The surface this antibody Fv covers belongs to an acylphosphatase from Betaproteobacteria. It is a patchwork of loops, helices and strands, mixing aromatic, polar and charged side chains.

The target sequence is: MATSERVCRHLSIHGRVQGVWYRESMRQFAESRAITGWVRNRMDGSVEAMVQGAPEAVEAIIRWAHRGPEAAQVDRVDVSAGDGDFPTFEKRTTG

The starting design is: VH: QVQLVQSGGGVVQPRRSLRLSCAASGFTISDALMHWVRQAPGKGLEWVAVISGKEGYKYYADSVKGRFTVSRDNSKNTLYLQMNSLRAEDTSVYYCARVVKRPDLPIIDPAAFDTWGQGTLVTVSS VL: QPVLTQPPSASGSPGQRVTISCSGSSSNIGRNWVNWYQQLPGTAPKLLIYSNNKRASGVPDRFSGSKSGTSASLAISGLQSEDEAVYYCAATDNDSDQPAVFGGGTKLTVL

In silico complex, binder last:
């Protein structure tokens, strides 16, 4: 199969999004869709992510990010252009 | 009446397996976050695993990841914990516990276990 | 070591008031609601206090909870012999993504 284009997006996720398995749920979703990048908690209470993969997969994880896991209450997802080349999907420490 | 009734414990040698069961009544198990929490003899409480109600995502404590699997059978309204490669440090009373959205709170509190099973002792003895 | 710090024991005479402390950090108690559990001898834990200071169904008014900064407190007034139990505090920990980190428990003795 021909290699599809890969896109990269930066997400800033706001609401009740920490302490609800948001990062681990995103990692599980990303793994199932061959999405690479990272996710971390921010000191302001938000979650930040970089998601890279096939356009359809990246669109799907962004759609998922607006819902989040069951315990989350997502108020807003700010999406912007991302950059970098990521071999895996990593949970990062709070920053 | 919301109730959790557990079964499946016992004495087992190291590196063996056990499956614990937790039968729910008075609510639909897939509407709740269902947890396993354990307590070693004379020790405190330690969270072990959860399965989310809606999408069935599973999360584990680092101490059991790769060895334990949480699951449920919605047709039997029953939660399970499959424990493989058991170690002496897994010796504990295992509780199943429920979290739901409480009507008087705006969001789910993942640490608010409103219903607990009676506990099942697992002893891993060499 | 438990993530939340509680004194290992507390005691009081019938009718007295006892407080049990629980100390954590900004990643748990500082950002999340504190819950308290009562574990009577030989039984499962029971939810006693949720959302820092709200009593669970059937819990008498003599139990109260509070939170300040990264610390929480359970107070029991009018102490009764049936209050003899181990009390655990719990909160979500945002950094480790653990839904509940617990204190080590406080064994309350009624003299």
């Amino acid at each position: 199969m021909a290699t599809s284009e890969r896109v990269c997006r930066h997400l800033s996720i706001h609401g009740r999004v920490q302490g609800v398995w948001y990062r681990e749920s995103m990692r599980q979703f990303a793994e199932s869709r061959a999405i690479t990048g990272w996710v971390r908690n921010r000191m302001d209470g938000s979650v930040e992510a970089m998601v890279q993969g096939a356009p359809e997969a990246v669109e799907a994880i962004i759609r998922w990010a607006h819902r989040g896991p069951e315990a989350a209450q997502v108020d807003r997802v700010d999406v912007s252009a991302g950059d970098g080349d990521f071999p895996t999907f990593e949970k990062r420490t709070t920053g | 009446q919301v109730q959790l009734v557990q079964s499946g414990g016992g004495v087992v040698q190291p590196r063996r397996s056990l499956r614990l069961s937790c039968a729910a009544s008075g609510f639909t198990i897939s509407d709740a976050l269902m947890h396993w929490v354990r307590q070693a003899p004379g020790k405190g409480l330690e969270w072990v695993a959860v399965i989310s109600g809606k999408e069935g995502y599973k999360y584990y404590a680092d101490s059991v990841k790769g060895r334990f699997t949480v699951s449920r059978d919605n047709s039997k309204n029953t939660l399970y914990l499959q424990m493989n490669s058991l170690r002496a440090e897994d010796t504990s009373v295992y509780y199943c516990a429920r979290v739901v959205k409480r009507p008087d709170l705006p969001i789910i509190d993942p640490a608010a276990f409103d219903t607990w099973g009676q506990g099942t002792l697992v002893t891993v003895s060499s | 070591q438990p993530v939340l710090t509680q004194p290992p024991s507390a005691s009081g005479s019938p009718g007295q008031r006892v407080t049990i402390s629980c100390s954590g950090s900004s990643s748990n108690i500082g950002r999340n609601w504190v819950n308290w559990y009562q574990q009577l001898p030989g039984t499962a834990p029971k939810l006693l206090i949720y959302s820092n200071n709200k009593r669970a169904s059937g819990v008498p008014d003599r139990f109260s909870g509070s939170k300040s900064g990264t610390s929480a407190s359970l107070a029991i007034s009018g102490l009764q012999s049936e209050d003899e139990a181990v009390y655990y505090c719990a909160a979500t920990d945002n950094d480790s993504d653990q839904p509940a980190v617990f204190g080590g428990g406080t064994k309350l003795t009624v003299l």

H: and L: mark the binder's heavy and light chains, each numbered sequentially, and residues without a prefix are the target's. Every structure and outcome here is a computer prediction, with no laboratory measurement behind it. We compare each variant with the parent sequence, the best design up to that point.

## Variant 1: L:N94S

We begin in CDR-L3, where L:N94 hydrogen-bonds to Q18 and, through its backbone, to R23 and N41. Honestly, the serine mutant looks like a step backward in the prediction, so we leave it. The bonds to Q18 and R23 disappear, as does one from L:R31 to M43. Serine is probably too short to replace the amide.

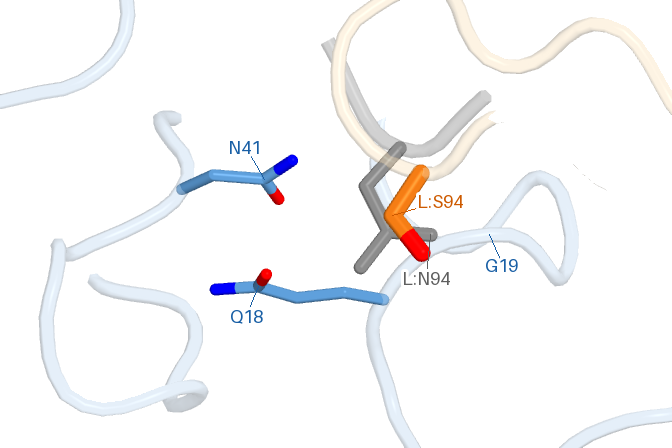
L:N94S near Q18, G19 and N41, with the old side chain gray, the new one orange and target residues blue. Only one of the repeated predictions is pictured each time, with dashes for its possible hydrogen bonds; the text counts only contacts that most of the models share.

## Variant 2: H:I107F

In CDR-H3, H:I107 lies against the strand residues R16 and Q73. With phenylalanine, predicted binding improves, and this becomes the parent sequence. The partners stay the same, so perhaps a flat ring simply covers their long side chains better.

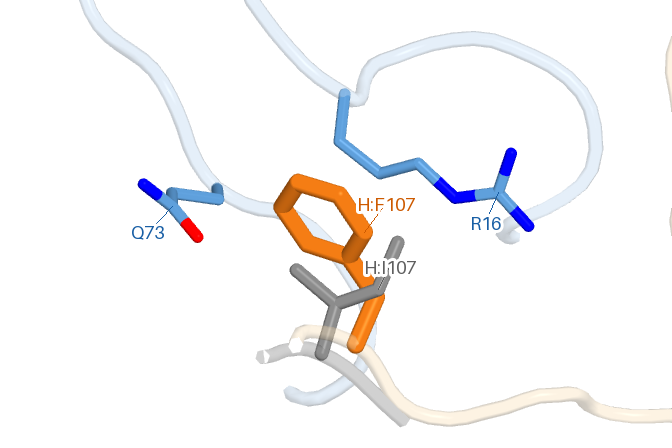
H:I107F with R16 and Q73.

## Variant 3: H:S52T

H:S52, in CDR-H2, only grazes E70. The threonine variant's affinity is estimated to be close to the parent's, so we keep serine. The contact remains marginal, and the extra methyl group apparently finds little to do.

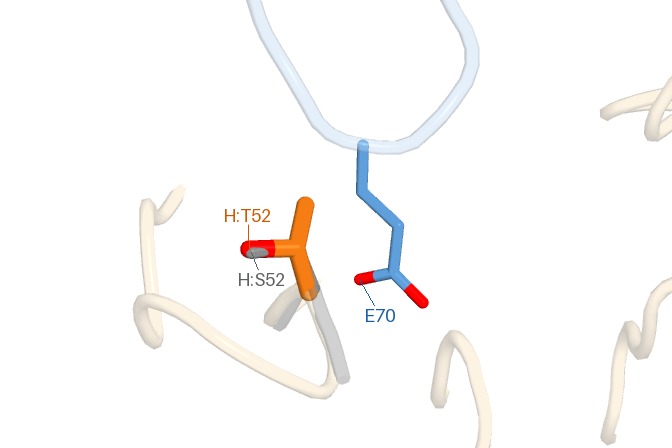
H:S52T beside E70.

## Variant 4: L:P99G

L:P99, in CDR-L3, rests against W21. As for glycine here, it is predicted to bind more tightly, and we carry it forward. Yet glycine hardly reaches W21, and H:L33 and L:T92 lose their packing with W21 and G19, while H:I108 gains some with E70. The contacts don't explain the gain; removing proline's constraint may let the loop settle.

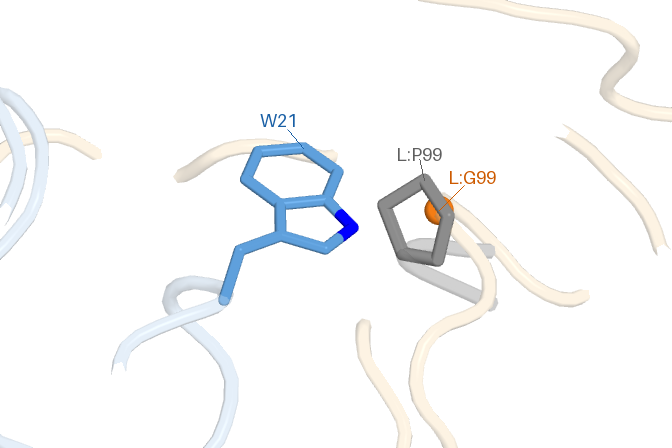
L:P99G beside W21.

## Variant 5: L:Q98N

Next door, L:Q98 just brushes W21. With asparagine, the modelled binder appears to hold on just as tightly, and the parent stays. The shorter amide is equally peripheral. L:D97 loses its salt bridge to R23, suggesting that this pairing is dispensable.

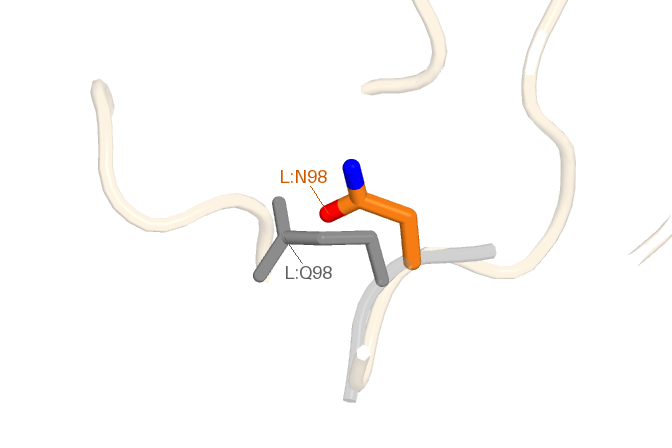
L:Q98N, with no target residue close enough to draw.

## Variant 6: L:A56P

L:A56 sits in CDR-L2, out of contact with the target. The proline variant brings no predicted gain or loss, and we pass on it. Proline makes no contact either, which likely explains the tie. Elsewhere, H:W47 meets W21 and H:F107 slips off Q73.

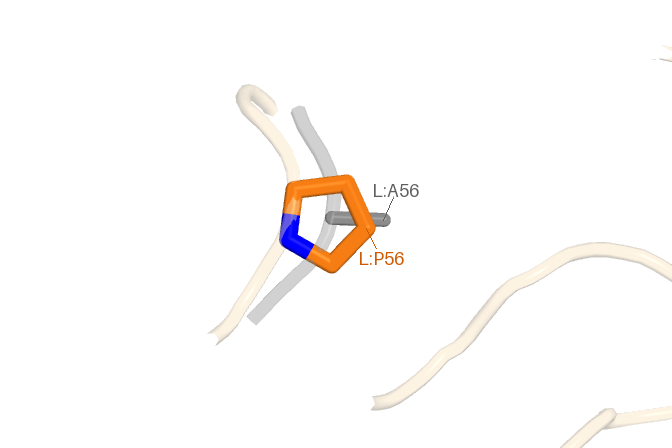
L:A56P, with no target residue within drawing range.

## Variant 7: H:E55L, L:A56P, L:Q98N

Now we combine the last two substitutions, both at largely idle positions, with leucine at H:E55, a CDR-H2 residue salt-bridged to R67. Honestly, the computed result looks like a wash, so the parent stands. Leucine leans on E70 and H:S52 gains a hydrogen bond to it, possibly offsetting the lost salt bridges to R67 and, again, R23.

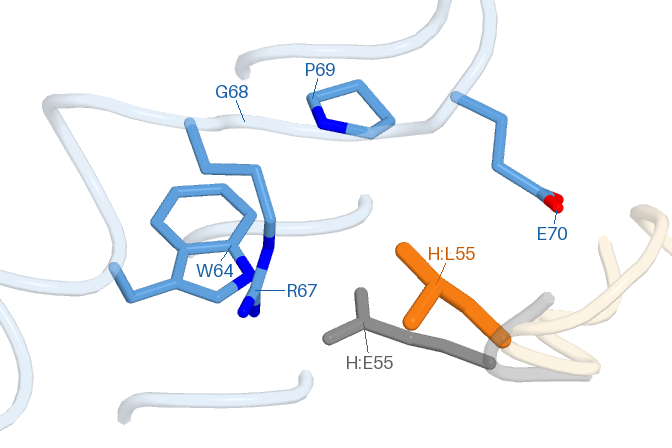
H:E55L with W64, R67, G68, P69 and E70.

## Variant 8: H:E55L

Here we give up the glutamate facing R67 and change nothing else. Predicted binding holds steady, and the parent is unchanged. Leucine and H:S52 both engage E70, while H:G53 and H:I108 let go of it. This looks like an even trade, and exposed salt bridges are often worth little because water competes for both charges.

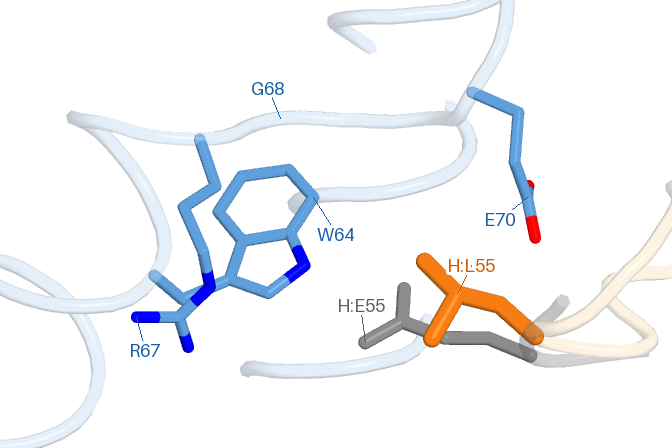
H:E55L with W64, R67, G68 and E70.

## Variant 9: H:Y57V, L:N32F, L:T92H

H:Y57, in CDR-H2, lies against Q28, while L:N32 in CDR-L1 skims R16 and L:T92 in CDR-L3 skims G19. This variant's affinity is estimated to be far below the parent's, and we discard it. Valine scarcely reaches Q28, both new rings press on G19, and H:G53 loses its bond to E70. Lost aromatic cover or crowding at G19 could be responsible, but we can't separate them.

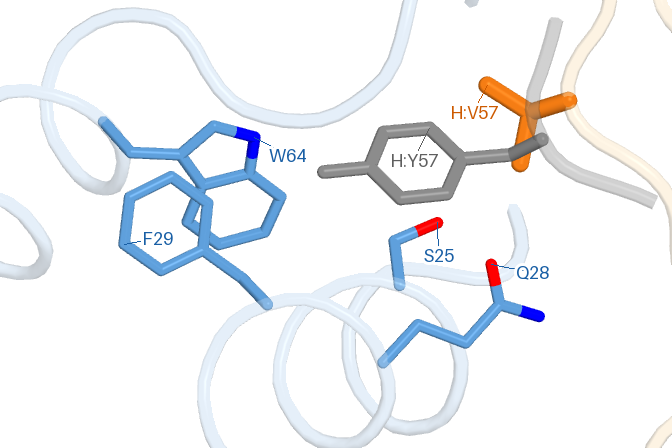
H:Y57V with S25, Q28, F29 and W64.

## Variant 10: H:F107Y

We return to H:F107, which covers R16 and Q73. With a hydroxyl added, it is predicted to bind just like the parent, so phenylalanine stays. Tyrosine keeps R16, loses Q73 and forms no new hydrogen bond. The ring seems to be the useful part.

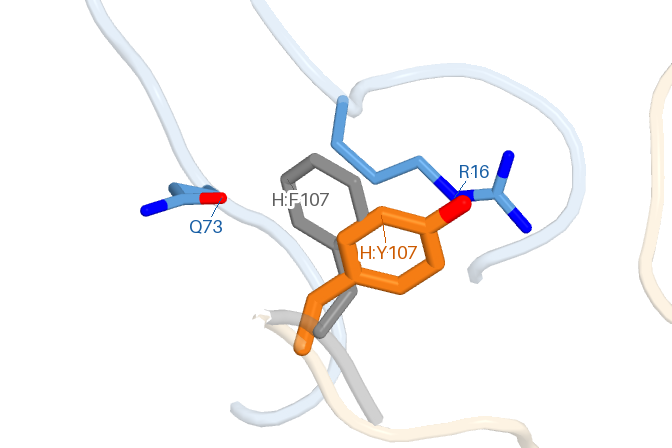
H:F107Y with R16 and Q73.

## Variant 11: H:Y59H, H:F107L, L:R31P

H:Y59, in CDR-H2, lies across W21, E24 and S25 and hydrogen-bonds to S25. H:F107 covers R16 and Q73, and L:R31, in CDR-L1, bonds to the M43 backbone. With all three replaced, the modelled binder appears to bind less tightly, so we move on without them. Histidine loses S25, proline loses M43, and leucine keeps its partners but has no ring. Any of these could contribute.

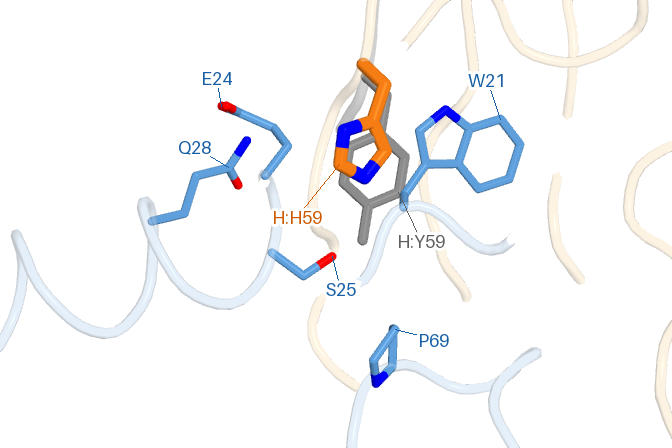
H:Y59H with W21, E24, S25, Q28 and P69.

## Variant 12: H:L33F, H:S52T, H:E55L

H:L33, in CDR-H1, is only lightly in touch with E70 and A71. H:S52 grazes E70, and H:E55 pairs with R67. This variant is a keeper: it is predicted to bind better and becomes the parent sequence.

Phenylalanine spans W21, E70 and A71, while threonine and the leucine backbone hydrogen-bond to E70, with both side chains nestled against it. H:Y57 shifts from Q28 to P69. The likely benefit is a snugger fit around this loop. Threonine and leucine were each neutral earlier, but phenylalanine is never tested alone, so the credit belongs to the set.

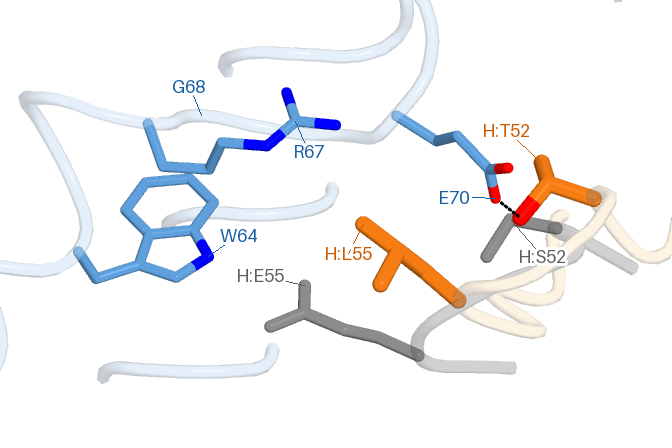
H:E55L and H:S52T with W64, R67, G68 and E70.

## Variant 13: L:R31K

L:R31 donates a hydrogen bond to the M43 backbone. Honestly, lysine looks like a wash in the prediction, and we retain arginine. Lysine keeps the charge but only brushes Q18 and M43, so that bond seems to matter little.

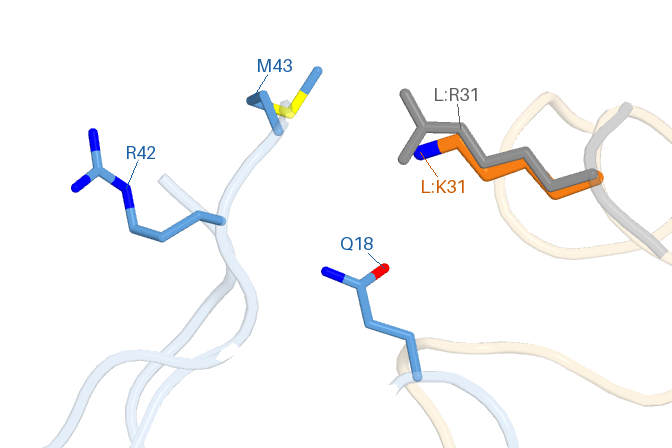
L:R31K with Q18, R42 and M43.

## Variant 14: L:N32S

Its neighbor L:N32 makes only a glancing contact with R16. With serine, predicted binding deteriorates, so asparagine stays. Serine loses touch with the target, while H:I108 gains a backbone bond to R16 and H:W47 meets W21. These contacts don't account for the drop; asparagine may help shape its own loop.

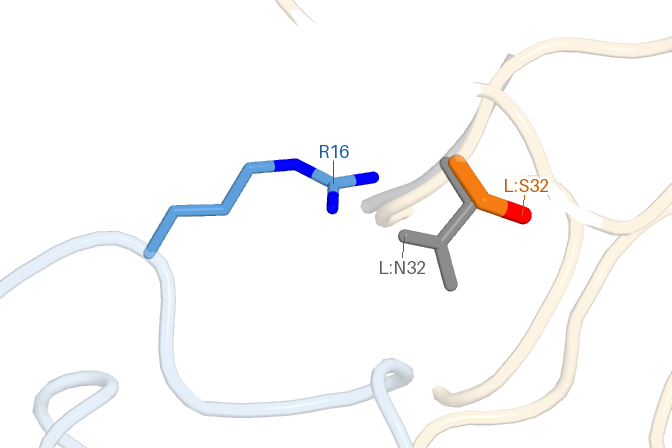
L:N32S near R16.

## Variant 15: H:G53V

H:G53, in CDR-H2, bonds to E70 through its backbone. The valine variant's affinity is estimated to be much lower than the parent's, and we reject it. That bond vanishes, along with the H:K54 backbone bond to E70, the H:T52 packing there and the H:Y57 contact with P69. A branched side chain probably distorts a turn that glycine accommodates easily.

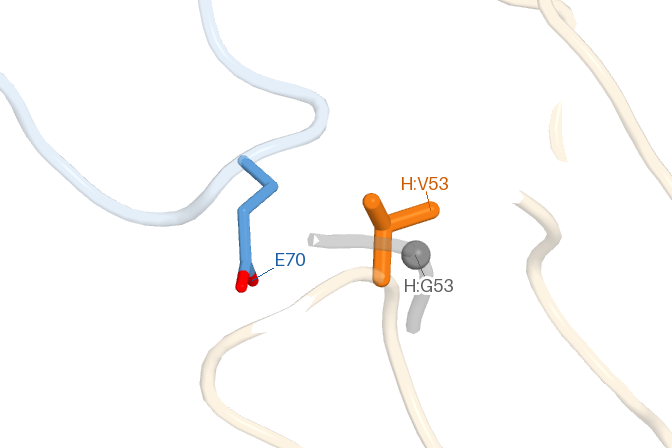
H:G53V beside E70.

## Variant 16: H:V50W, L:R31L, L:D95T

H:V50, in CDR-H2, sits against W21; L:R31 bonds to M43; and L:D95, in CDR-L3, hydrogen-bonds to N41 and T94. This trio is predicted to bind far more loosely, and the parent stands. Both light-chain positions lose their hydrogen bonds. Tryptophan still meets W21, but H:F33 no longer does, and packing with E70 and P69 weakens. Excess bulk is a plausible cause, though the lost polar bonds may share the blame.

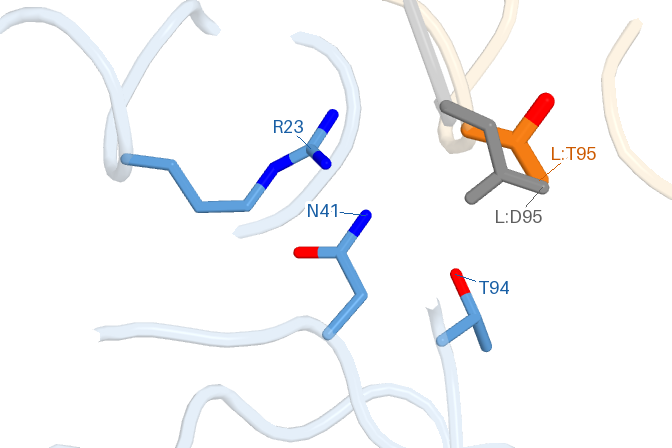
L:D95T with R23, N41 and T94.

## Variant 17: L:D97E

L:D97, in CDR-L3, now has a backbone bond to W21 and a salt bridge to K91, and lies against the like-charged E24. With glutamate, the modelled binder appears to bind just as tightly, so we keep aspartate. The longer side chain adds packing and hydrogen bonds to the backbone of R23 and E24. The cost of confining it, still beside E24, may cancel those gains.

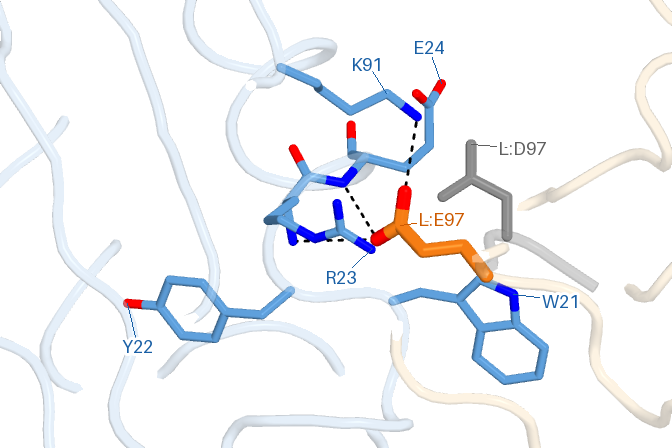
L:D97E with W21, Y22, R23, E24 and K91.

## Variant 18: L:N94Y

L:N94 bonds to Q18 and, by its backbone, to R23 and N41. The tyrosine variant is one to drop, with weaker predicted binding. It keeps the backbone bonds and still touches Q18 but, like serine, loses the Q18 hydrogen bond and the L:R31 link to M43. Since L:R31K gives up that link harmlessly, the Q18 bond is the likelier explanation.

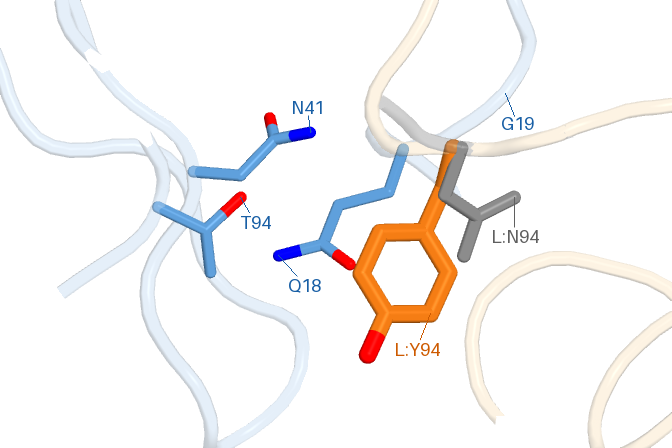
L:N94Y with Q18, G19, N41 and T94.

## What the target wants

The best design is variant 12, which carries H:L33F, H:S52T, H:E55L, H:I107F and L:P99G. It is predicted to bind far better than the starting design, with a confidently modelled interface.

Its sequence is: VH: QVQLVQSGGGVVQPRRSLRLSCAASGFTISDAFMHWVRQAPGKGLEWVAVITGKLGYKYYADSVKGRFTVSRDNSKNTLYLQMNSLRAEDTSVYYCARVVKRPDLPFIDPAAFDTWGQGTLVTVSS VL: QPVLTQPPSASGSPGQRVTISCSGSSSNIGRNWVNWYQQLPGTAPKLLIYSNNKRASGVPDRFSGSKSGTSASLAISGLQSEDEAVYYCAATDNDSDQGAVFGGGTKLTVL

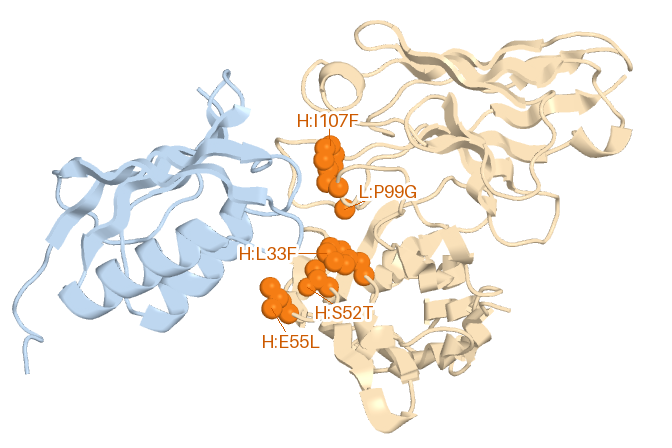
The final complex, with the target pale blue, the binder pale orange and side chains that differ from the start as orange spheres.

The predictions favor a nonpolar cradle for W21, built from H:F33, H:V50, H:Y59 and H:P110. They favor wrapping E70 in backbone hydrogen bonds from CDR-H2, with glycine at H:53, flanked by H:T52 and H:L55, which gain only in company with H:F33. Over R16 they favor an aromatic ring at H:107, either phenylalanine or tyrosine.

On the light chain, they favor asparagine at L:94 for Q18, asparagine over serine at L:32, and glycine over proline at L:99. Either acid serves at L:97, and either arginine or lysine at L:31. The salt bridges to R67 and R23 look expendable.

The clearest things to avoid are branching at H:53 and losing the amide at L:94 or L:32. More tentatively, because the evidence comes from combined substitutions, the predictions favor keeping H:Y57, H:Y59 and L:D95, and avoiding large rings at H:50 or next to G19.